# Antibody recognition of a UPF0033 domain

An arginine stands on one strand of the UPF0033 domain-containing protein from Desulfuromonadia, a positive charge in a site that also offers leucines, valines and acidic loop residues. This site was the target for a series of antibody Fv mutants. All structures and binding effects described here were computed, not measured.

Target sequence: MSSSQCKTIDLRGQICPSTLLTALREVNSLKMELKTGDCSLLFLSDNRNSVTHISDAVGSMGYQVTVVKEEDYYRIVVCRQG

Starting Fv: VH: QVQLQESGPGLVKPSETLSLTCTVSGFSDSFYLLHWVRQAPGKGLEWLGVILTSGITFYNTPFTSRLTISVDTSKNQFSLKLSSVTAADTAVYYCARLGSGQPNHWGQGTLVTVSS VL: EIVLTQSPDFQSVTPKEKVTITCRASQSVRDFLHWYQQKPDQSPKLLIKHASTLESGIPSRFSGSGSGTDFTLTINSLEAEDAATYYCQQFFSLSYTFGQGTKLEIK

The predicted pose of the binder on its target:
Amino acid sequence: MSSSQCKTIDLRGQICPSTLLTALREVNSLKMELKTGDCSLLFLSDNRNSVTHISDAVGSMGYQVTVVKEEDYYRIVVCRQG
Amino acid sequence: QVQLQESGPGLVKPSETLSLTCTVSGFSDSFYLLHWVRQAPGKGLEWLGVILTSGITFYNTPFTSRLTISVDTSKNQFSLKLSSVTAADTAVYYCARLGSGQPNHWGQGTLVTVSS
Amino acid sequence: EIVLTQSPDFQSVTPKEKVTITCRASQSVRDFLHWYQQKPDQSPKLLIKHASTLESGIPSRFSGSGSGTDFTLTINSLEAEDAATYYCQQFFSLSYTFGQGTKLEIK
């Protein structure tokens, strides 16, 4: 379980592959903090394909990924595997 | 119709664990974001934490060592436990559904007094 | 942590006055800010969502503006029933925070 969220990256208005590349770069840059549970990442996206691709790729890297649907966008929560 | 109702003991002794349940009805969607918020008498709103549909929790920093939020999805019940309470934890406790893409709903609140 | 600071803490107001309450965030929350009204012994009630969108059923005398770090709630012609405490709340992160509150009293 995570108790903190350290960064929000707003990807709204962007489409793949830009959104996926940005998400992977951000996850990699915070790898140590994510793996230890020191922080969690939040991505905002209004593109369903981006949500699917980011969730699949980041999940395959061993992170827990939760998607929350908002009115006009999605929140993609990335935490360490519990 | 969505309804949230807090329940639990109104009096808790210092150093013990405050334990509350939020019973939720009328949710028809497949995702739940449930927040716990408290308000000490005469004071402002204080966010305690949130639980996501996956069971992931985020806690307000001062509470990370004492707070546990959990869910029993089979009963649509959310629990809050706050350990090692003091008089400073006396407050009205709310469960709430907060967010822009979800209906904003608050429970009625339940007063918990921490006293010998 | 994103800290929200409201101003003023208290204001004594006369009906029909225009009232302005401010909320300043310690870092940008874009437009991810709500305004709530709370009357004594009641749960908070959502007034303004996403900085400027009036919630259904809320009187048009209420309005919100701002983005980034500086936000304003305005009551254009105060009614007696508007005596309450008002809170801003950010939801840019999932670690939500509330401002400390602004209490409006009828003079």
């Amino acid at each position: 379980m995570s108790s903190s969220q350290c960064k929000t990256i707003d990807l709204r208005g962007q489409i793949c592959p830009s959104t996926l590349l940005t998400a992977l770069r951000e996850v990699n840059s915070l790898k140590m903090e994510l793996k230890t549970g020191d922080c969690s990442l939040l991505f905002l996206s209004d593109n369903r394909n981006s949500v699917t691709h980011i969730s699949d790729a980041v999940g395959s890297m061993g992170y827990q990924v939760t998607v929350v649907k908002e009115e006009d966008y999605y929140r993609i929560v990335v935490c360490r595997q519990g | 119709q969505v309804q949230l109702q807090e329940s639990g003991p109104g009096l808790v002794k210092p150093s013990e664990t405050l334990s509350l349940t939020c019973t939720v009805s009328g949710f028809s969607d497949s995702f739940y974001l449930l927040h716990w918020v408290r308000q000490a008498p005469g004071k402002g709103l204080e966010w305690l934490g949130v639980i996501l549909t996956s069971g992931i929790t985020f806690y307000n920093t001062p509470f990370t060592s004492r707070l546990t939020i959990s869910v029993d999805t089979s009963k649509n019940q959310f629990s809050l436990k706050l350990s090692s309470v003091t008089a400073a934890d006396t407050a009205v406790y709310y469960c709430a559904r907060l967010g822009s893409g979800q209906p904003n709903h608050w429970g009625q609140g339940t007063l918990v007094t921490v006293s010998s | 942590e994103i800290v929200l600071t409201q101003s003023p803490d208290f204001q004594s107001v006369t009906p029909k006055e225009k009232v302005t309450i401010t909320c300043r965030a310690s870092q940008s929350v874009r437009d991810f800010l709500h305004w709530y009204q709370q009357k004594p012994d009641q749960s908070p009630k959502l007034l303004i969502k996403h900085a400027s969108t009036l919630e259904s059923g809320i009187p048009s005398r209420f309005s919100g503006s701002g983005s980034g770090t500086d936000f304003t709630l305005t009551i254009n012609s105060l009614e007696a029933e508007d005596a309450a405490t008002y809170y801003c709340q950010q939801f840019f992160s999932l670690s939500y925070t509330f401002g400390q509150g602004t209490k409006l009293e009828i003079k």

Residues are numbered sequentially along each chain, and antibody residues are marked heavy or light. At the start, the light CDR3 backbone hydrogen-bonded to that arginine, target Arg75. Heavy CDR2 covered target Gln64, Thr66, Val77 and Cys79, while heavy CDR3 reached target Glu70.

## Light Phe91Gly

Light Phe91, whose backbone bonded to target Arg75, was replaced with glycine. The mutant showed a loss of predicted affinity, and the starting design was kept. No reliable binding geometry emerged. Glycine can make the same backbone bond, so the cost may have come from a more flexible, less supported loop.

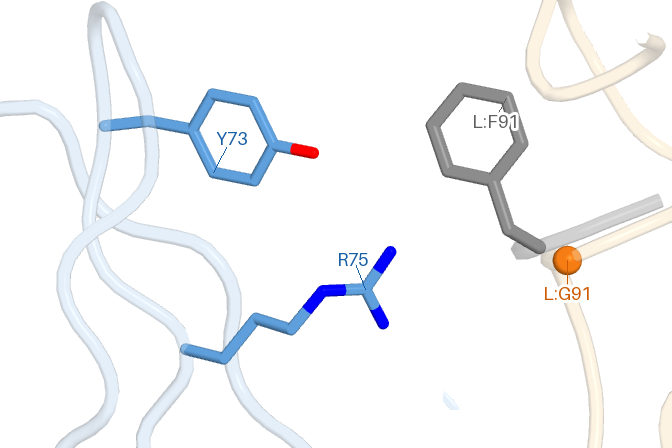
Light Phe91Gly is laid onto the earlier pose, with the old side chain gray, the new residue orange, and target Tyr73 and Arg75 blue. Throughout, dashed lines are the polar contacts of just the one model drawn; the text follows the consensus of the predictions, so the two can differ.

## Heavy Phe58Leu

Heavy Phe58, which lay against target Ser4, Gln5, Ser40 and Val77, became leucine. Predicted binding after the change was about the same, and phenylalanine stayed. Leucine only grazed target Ser3 and Ser40, so the contacts did not explain the tie.

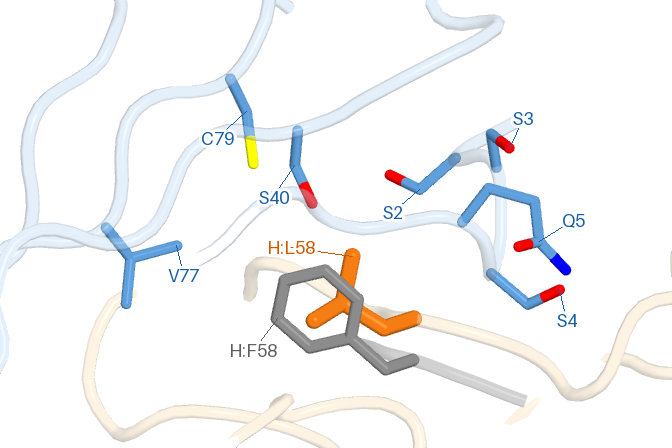
Heavy Phe58Leu is shown with target Ser3, Ser4, Gln5, Ser40 and Val77.

## Heavy Phe31Asn

Heavy Phe31, in marginal contact with target Lys69, became asparagine. The change seemed to help predicted binding greatly and was carried forward. Asparagine hydrogen-bonded to the backbone of target Val67, although heavy Ser54 lost its packing against target Thr66 and heavy Ser100 lost a bond to target Glu70. A small amide probably suited the exposed strand backbone better than a little-used ring.

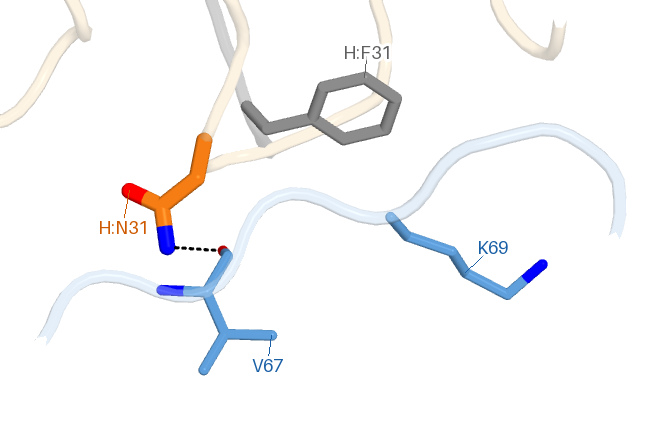
Heavy Phe31Asn is shown with target Val67 and Lys69.

## Light Ser93Gln

Light Ser93, which brushed target Gln5, Thr8, Leu42 and Arg75, became glutamine. The mutant's modelled affinity appeared far lower than that of the best design so far, and it was dropped. Its placement was uncertain, but the longer side chain may have lacked room among these neighbours.

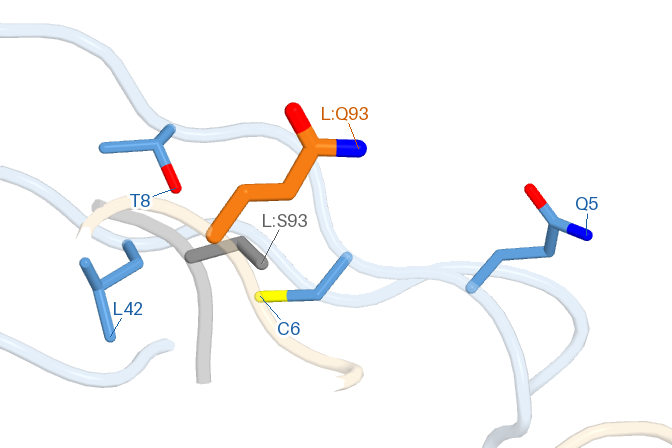
Light Ser93Gln is shown with target Gln5, Cys6, Thr8 and Leu42.

## Heavy Ser100His

Heavy Ser100 now hydrogen-bonded to target Tyr73 and, through its backbone, to target Glu70. A histidine mutant was compared with the best design so far, and its predicted binding was judged far worse. It had no dependable bound arrangement, perhaps because a ring could not fit where the hydroxyl had. Serine remained.

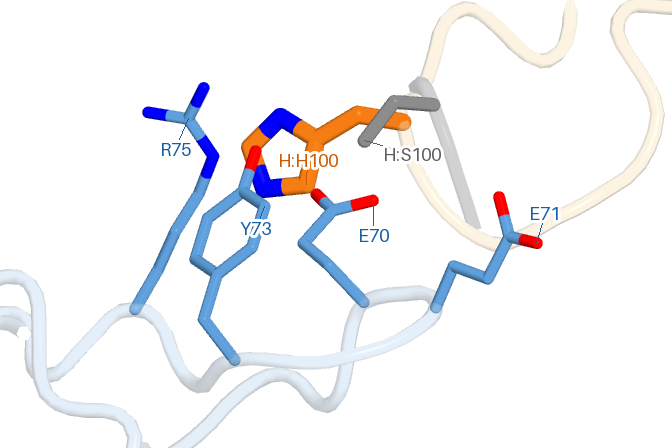
Heavy Ser100His is laid onto the earlier pose beside target Glu70, Glu71, Tyr73 and Arg75.

## Heavy Ser100Arg

The same serine, partner to target Glu70 and Tyr73, was next changed to arginine. Had this change gone ahead, the best design so far would have been much the better predicted binder, so it was declined. Again the complex was uncertain. Nearby target glutamates might have welcomed a positive charge, but both replacements suggested that small size mattered more.

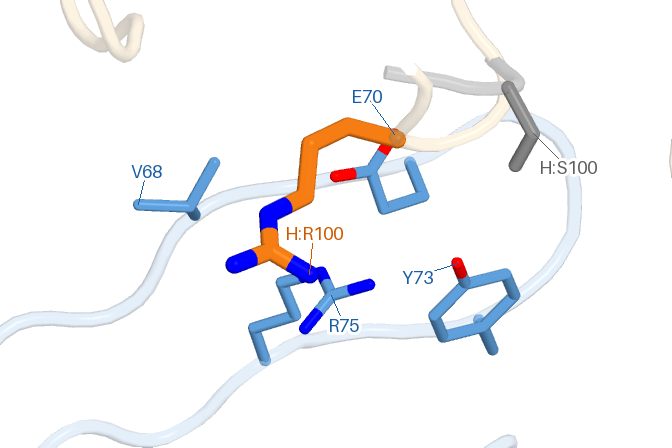
Heavy Ser100Arg is laid onto the earlier pose beside target Val68, Glu70, Tyr73 and Arg75.

## Heavy Ile56Pro

Heavy Ile56, resting against target Gln64 and Cys79, became proline. The result was a large gain in predicted affinity, and the mutant became the best design so far. Proline kept both contacts. Heavy Ser54 gained a backbone hydrogen bond to target Gln64 and, along with heavy Asn31, settled against target Thr66, while heavy Leu52 left target Val68. Proline restricts the backbone and may have held the loop in a shape suited to the strand.

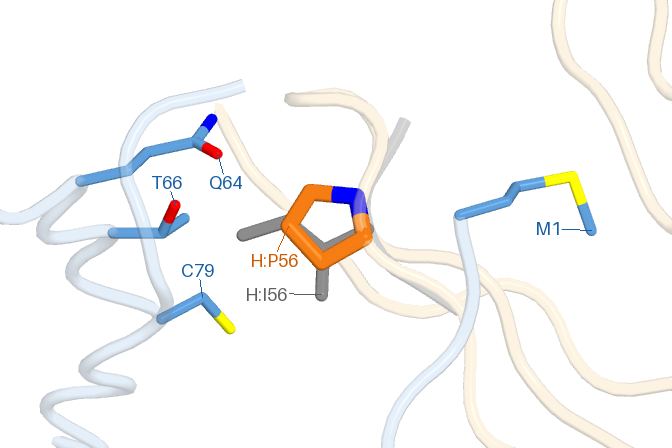
Heavy Ile56Pro is shown with target Met1, Gln64, Thr66 and Cys79.

## Heavy Thr57Asp

Heavy Thr57, which skimmed target Met1, Ser2 and Ser3, became aspartate. Computed binding afterwards was far weaker, and threonine was retained. Aspartate contacted target Met1 and Ser2 and bonded to the backbone of Ser2 and Ser3, but heavy Asn31 and Ser54 lost their hold on target Thr66. Contacts with a probably mobile terminus seemed a poor exchange for those with the strand.

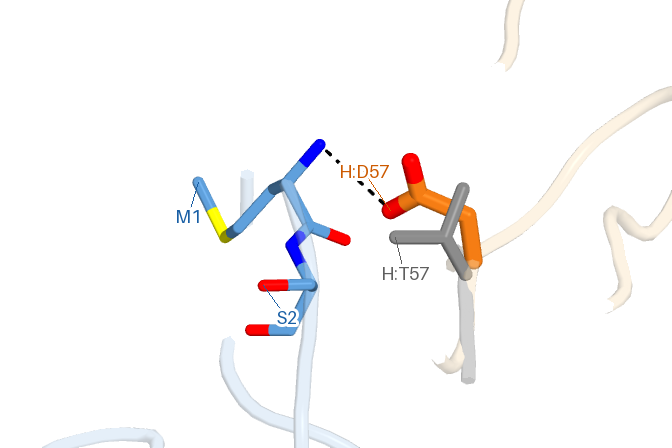
Heavy Thr57Asp is shown with target Met1 and Ser2.

## Heavy Gly101Asp

Heavy Gly101, whose backbone bonded to target Glu70, became aspartate. The change seemed to do little to predicted binding and was not kept. Aspartate lost that bond and made only glancing contact with target Lys69, Glu70 and Glu71, perhaps leaving its charge in solvent.

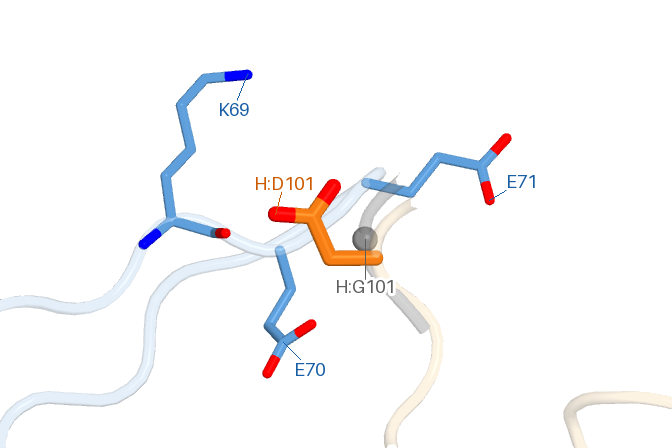
Heavy Gly101Asp is shown with target Lys69, Glu70 and Glu71.

## Light Phe91Asp

Light Phe91, still bonded through its backbone to target Arg75, became aspartate. Modelled affinity appeared higher than that of the best design so far, and the change was adopted. Aspartate preserved the bond, lay against Arg75 and formed a salt bridge with it. Light Ser93 gained a hydrogen bond to target Gln5, while heavy Ser100 lost its backbone bond to target Glu70 and light Leu94 left target Leu42. Charge pairing, which neither phenylalanine nor glycine could offer, was the likely benefit.

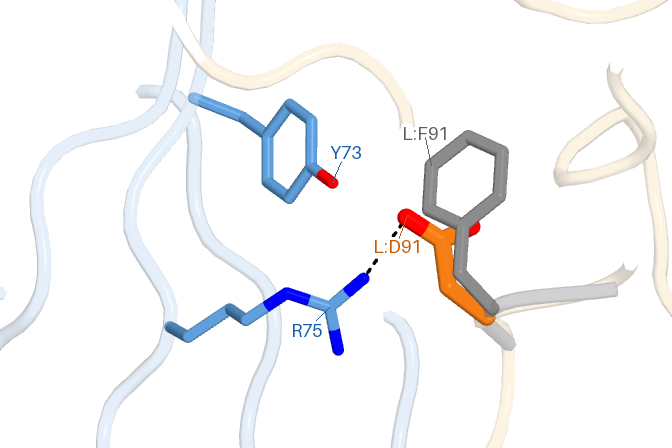
Light Phe91Asp is shown with target Tyr73 and Arg75.

## Heavy Asn31Trp

Heavy Asn31, by now resting against target Thr66, became tryptophan. Set against the best design so far, the mutant was judged a far worse predicted binder and was discarded. The antibody took a different pose, with tryptophan against target Met61. Like phenylalanine, this large ring seemed ill suited to the original position.

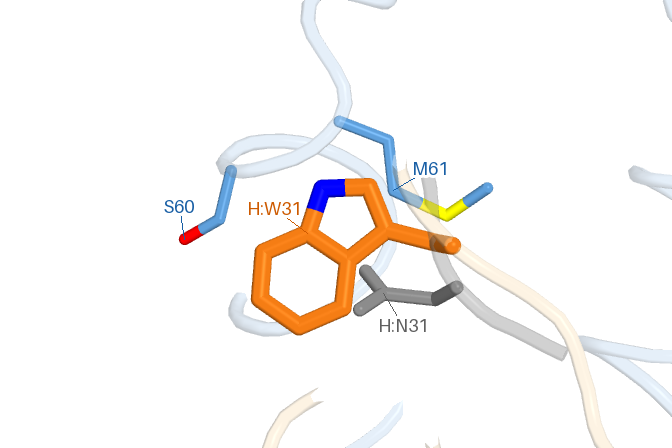
Heavy Asn31Trp is shown with target Ser60 and Met61, the old binder laid onto the new pose.

## Heavy Gln102His

Heavy Gln102, in contact with target Glu71, became histidine. If adopted, this mutant would have been expected only to match the best design so far, so glutamine stayed. Histidine kept the contact and added a hydrogen bond to Glu71, possibly offset by light Asp91 losing its packing against target Arg75.

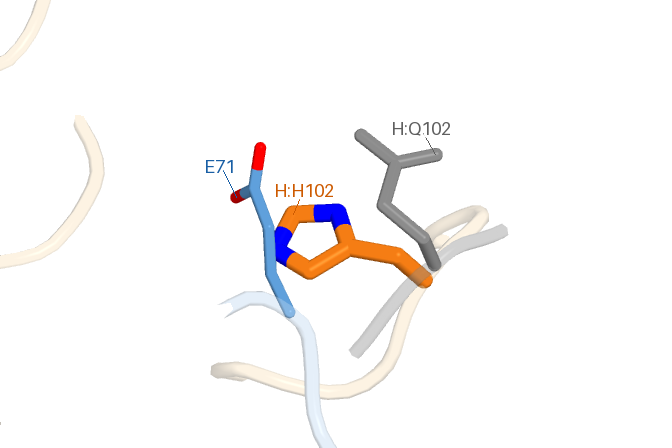
Heavy Gln102His is shown with target Glu71.

## Heavy Phe58Leu in a later background

Heavy Phe58, now covering target Ser3, Ser4, Gln5, Ser40 and Val77, was again changed to leucine. This time there was a large loss of predicted affinity, and phenylalanine was kept. Leucine held only target Ser4. Light Ser93 and Leu94 lost their bonds to target Gln5, although Leu94 gained contact with target Cys6 and Leu42. The earlier tie suggested that the ring's value depended on the surrounding interface.

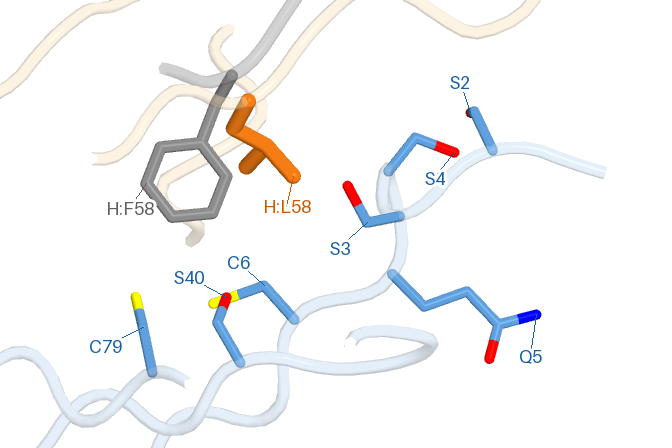
Heavy Phe58Leu is shown with target Ser3, Ser4, Gln5, Cys6 and Ser40.

## Heavy Thr57Pro

Heavy Thr57, joined to target Ser3 by a hydrogen bond between backbones, became proline. Predicted binding after the change was weaker, and it was set aside. Proline kept the bond and contacted target Met1 and Ser2, but heavy Ser54 lost target Thr66 and heavy Pro56 lost target Gln64. As with aspartate, the loop seemed to gain the terminus at the strand's expense.

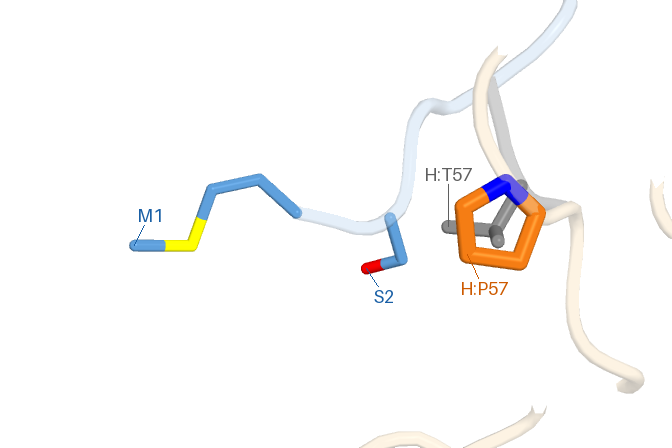
Heavy Thr57Pro is shown with target Met1 and Ser2.

## Heavy Leu52Ile

Heavy Leu52, lying against target Thr66 and Val77, became isoleucine. The change seemed to make no real difference to computed binding, and leucine remained. Isoleucine reached target Val68 as well, which may have compensated for heavy Asn31 and Ser54 losing their contacts with Thr66.

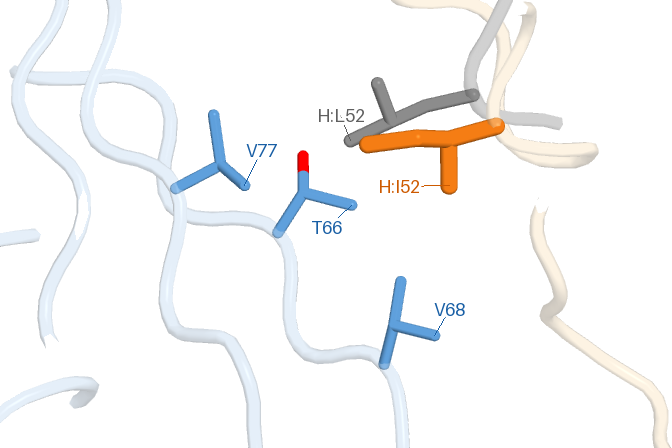
Heavy Leu52Ile is shown with target Thr66, Val68 and Val77.

## Heavy Ser54Thr

Heavy Ser54, hydrogen-bonded to target Gln64 and Thr66, became threonine. Predicted affinity appeared level with that of the best design so far, which was retained. Threonine reproduced the contacts, and its extra methyl group apparently added little.

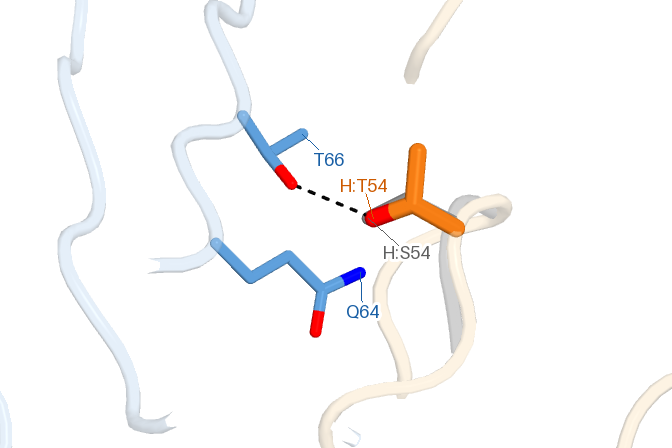
Heavy Ser54Thr is shown with target Gln64 and Thr66.

## Heavy Asn31Val

Heavy Asn31, against target Thr66, was changed to valine. Compared with the best design so far, its modelled binding was judged far worse, and asparagine stayed. The mutant could not be placed reliably. Since valine is small, bulk alone seemed unlikely to explain this position, and polarity probably mattered too.

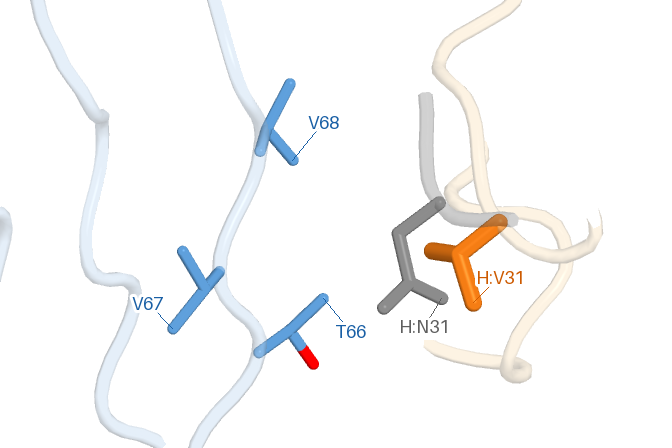
Heavy Asn31Val is laid onto the earlier pose beside target Thr66, Val67 and Val68.

## Light Phe32Tyr

Light Phe32, nestled against target Arg12, Leu44 and Tyr73, became tyrosine. Had the change gone ahead, it would have given a far weaker predicted binder than the best design so far, so phenylalanine stayed. No trustworthy geometry was available to explain this, though the hydroxyl may have lacked room or a bonding partner.

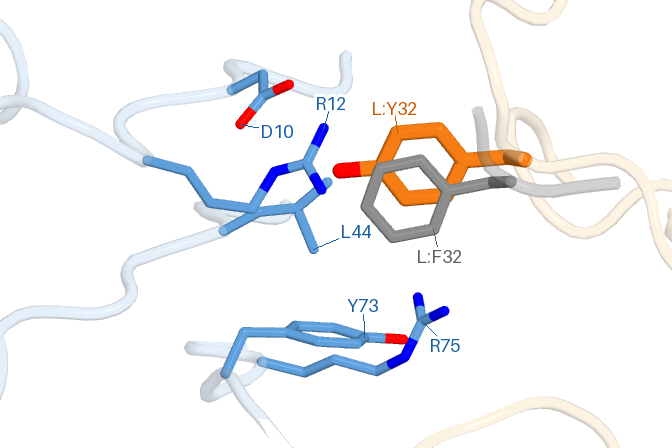
Light Phe32Tyr is laid onto the earlier pose beside target Asp10, Arg12, Leu44, Tyr73 and Arg75.

## The final design

The best design overall combined heavy Phe31Asn, heavy Ile56Pro and light Phe91Asp. It was predicted to bind far better than the start, with a confidently modelled interface.

Final Fv: VH: QVQLQESGPGLVKPSETLSLTCTVSGFSDSNYLLHWVRQAPGKGLEWLGVILTSGPTFYNTPFTSRLTISVDTSKNQFSLKLSSVTAADTAVYYCARLGSGQPNHWGQGTLVTVSS VL: EIVLTQSPDFQSVTPKEKVTITCRASQSVRDFLHWYQQKPDQSPKLLIKHASTLESGIPSRFSGSGSGTDFTLTINSLEAEDAATYYCQQDFSLSYTFGQGTKLEIK

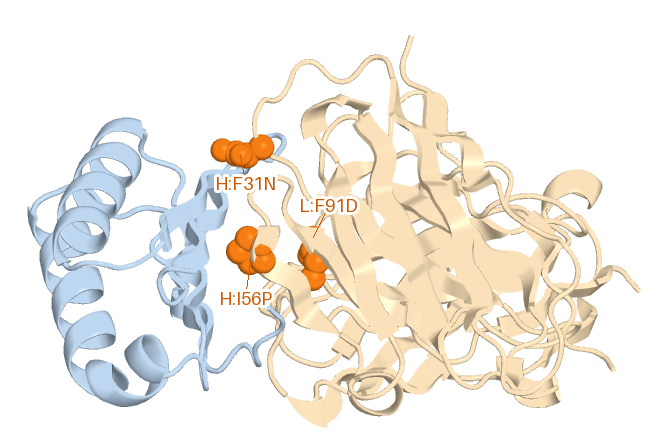
The final complex is shown with the target pale blue, the binder pale orange and the side chains that differ from the start as orange spheres.

## What the target wants from a binder

Along the target strand from Gln64 to Val68, the predictions favored a small polar amide at heavy 31 and proline at heavy 56. Leucine or isoleucine served at heavy 52, and serine or threonine at heavy 54. Opposite target Arg75, they favored a carboxylate at light 91. Phenylalanine was preferred at light 32, against target Leu44 and Tyr73, and, once the other changes were present, at heavy 58 near target Gln5 and Val77.

The predictions disfavored hydrophobic residues at heavy 31, larger replacements for the serines at heavy 100 and light 93, glycine at light 91 and tyrosine at light 32. They also favored keeping threonine at heavy 57, where both replacements gained contact with the target's N-terminus while the loop loosened its hold on the strand.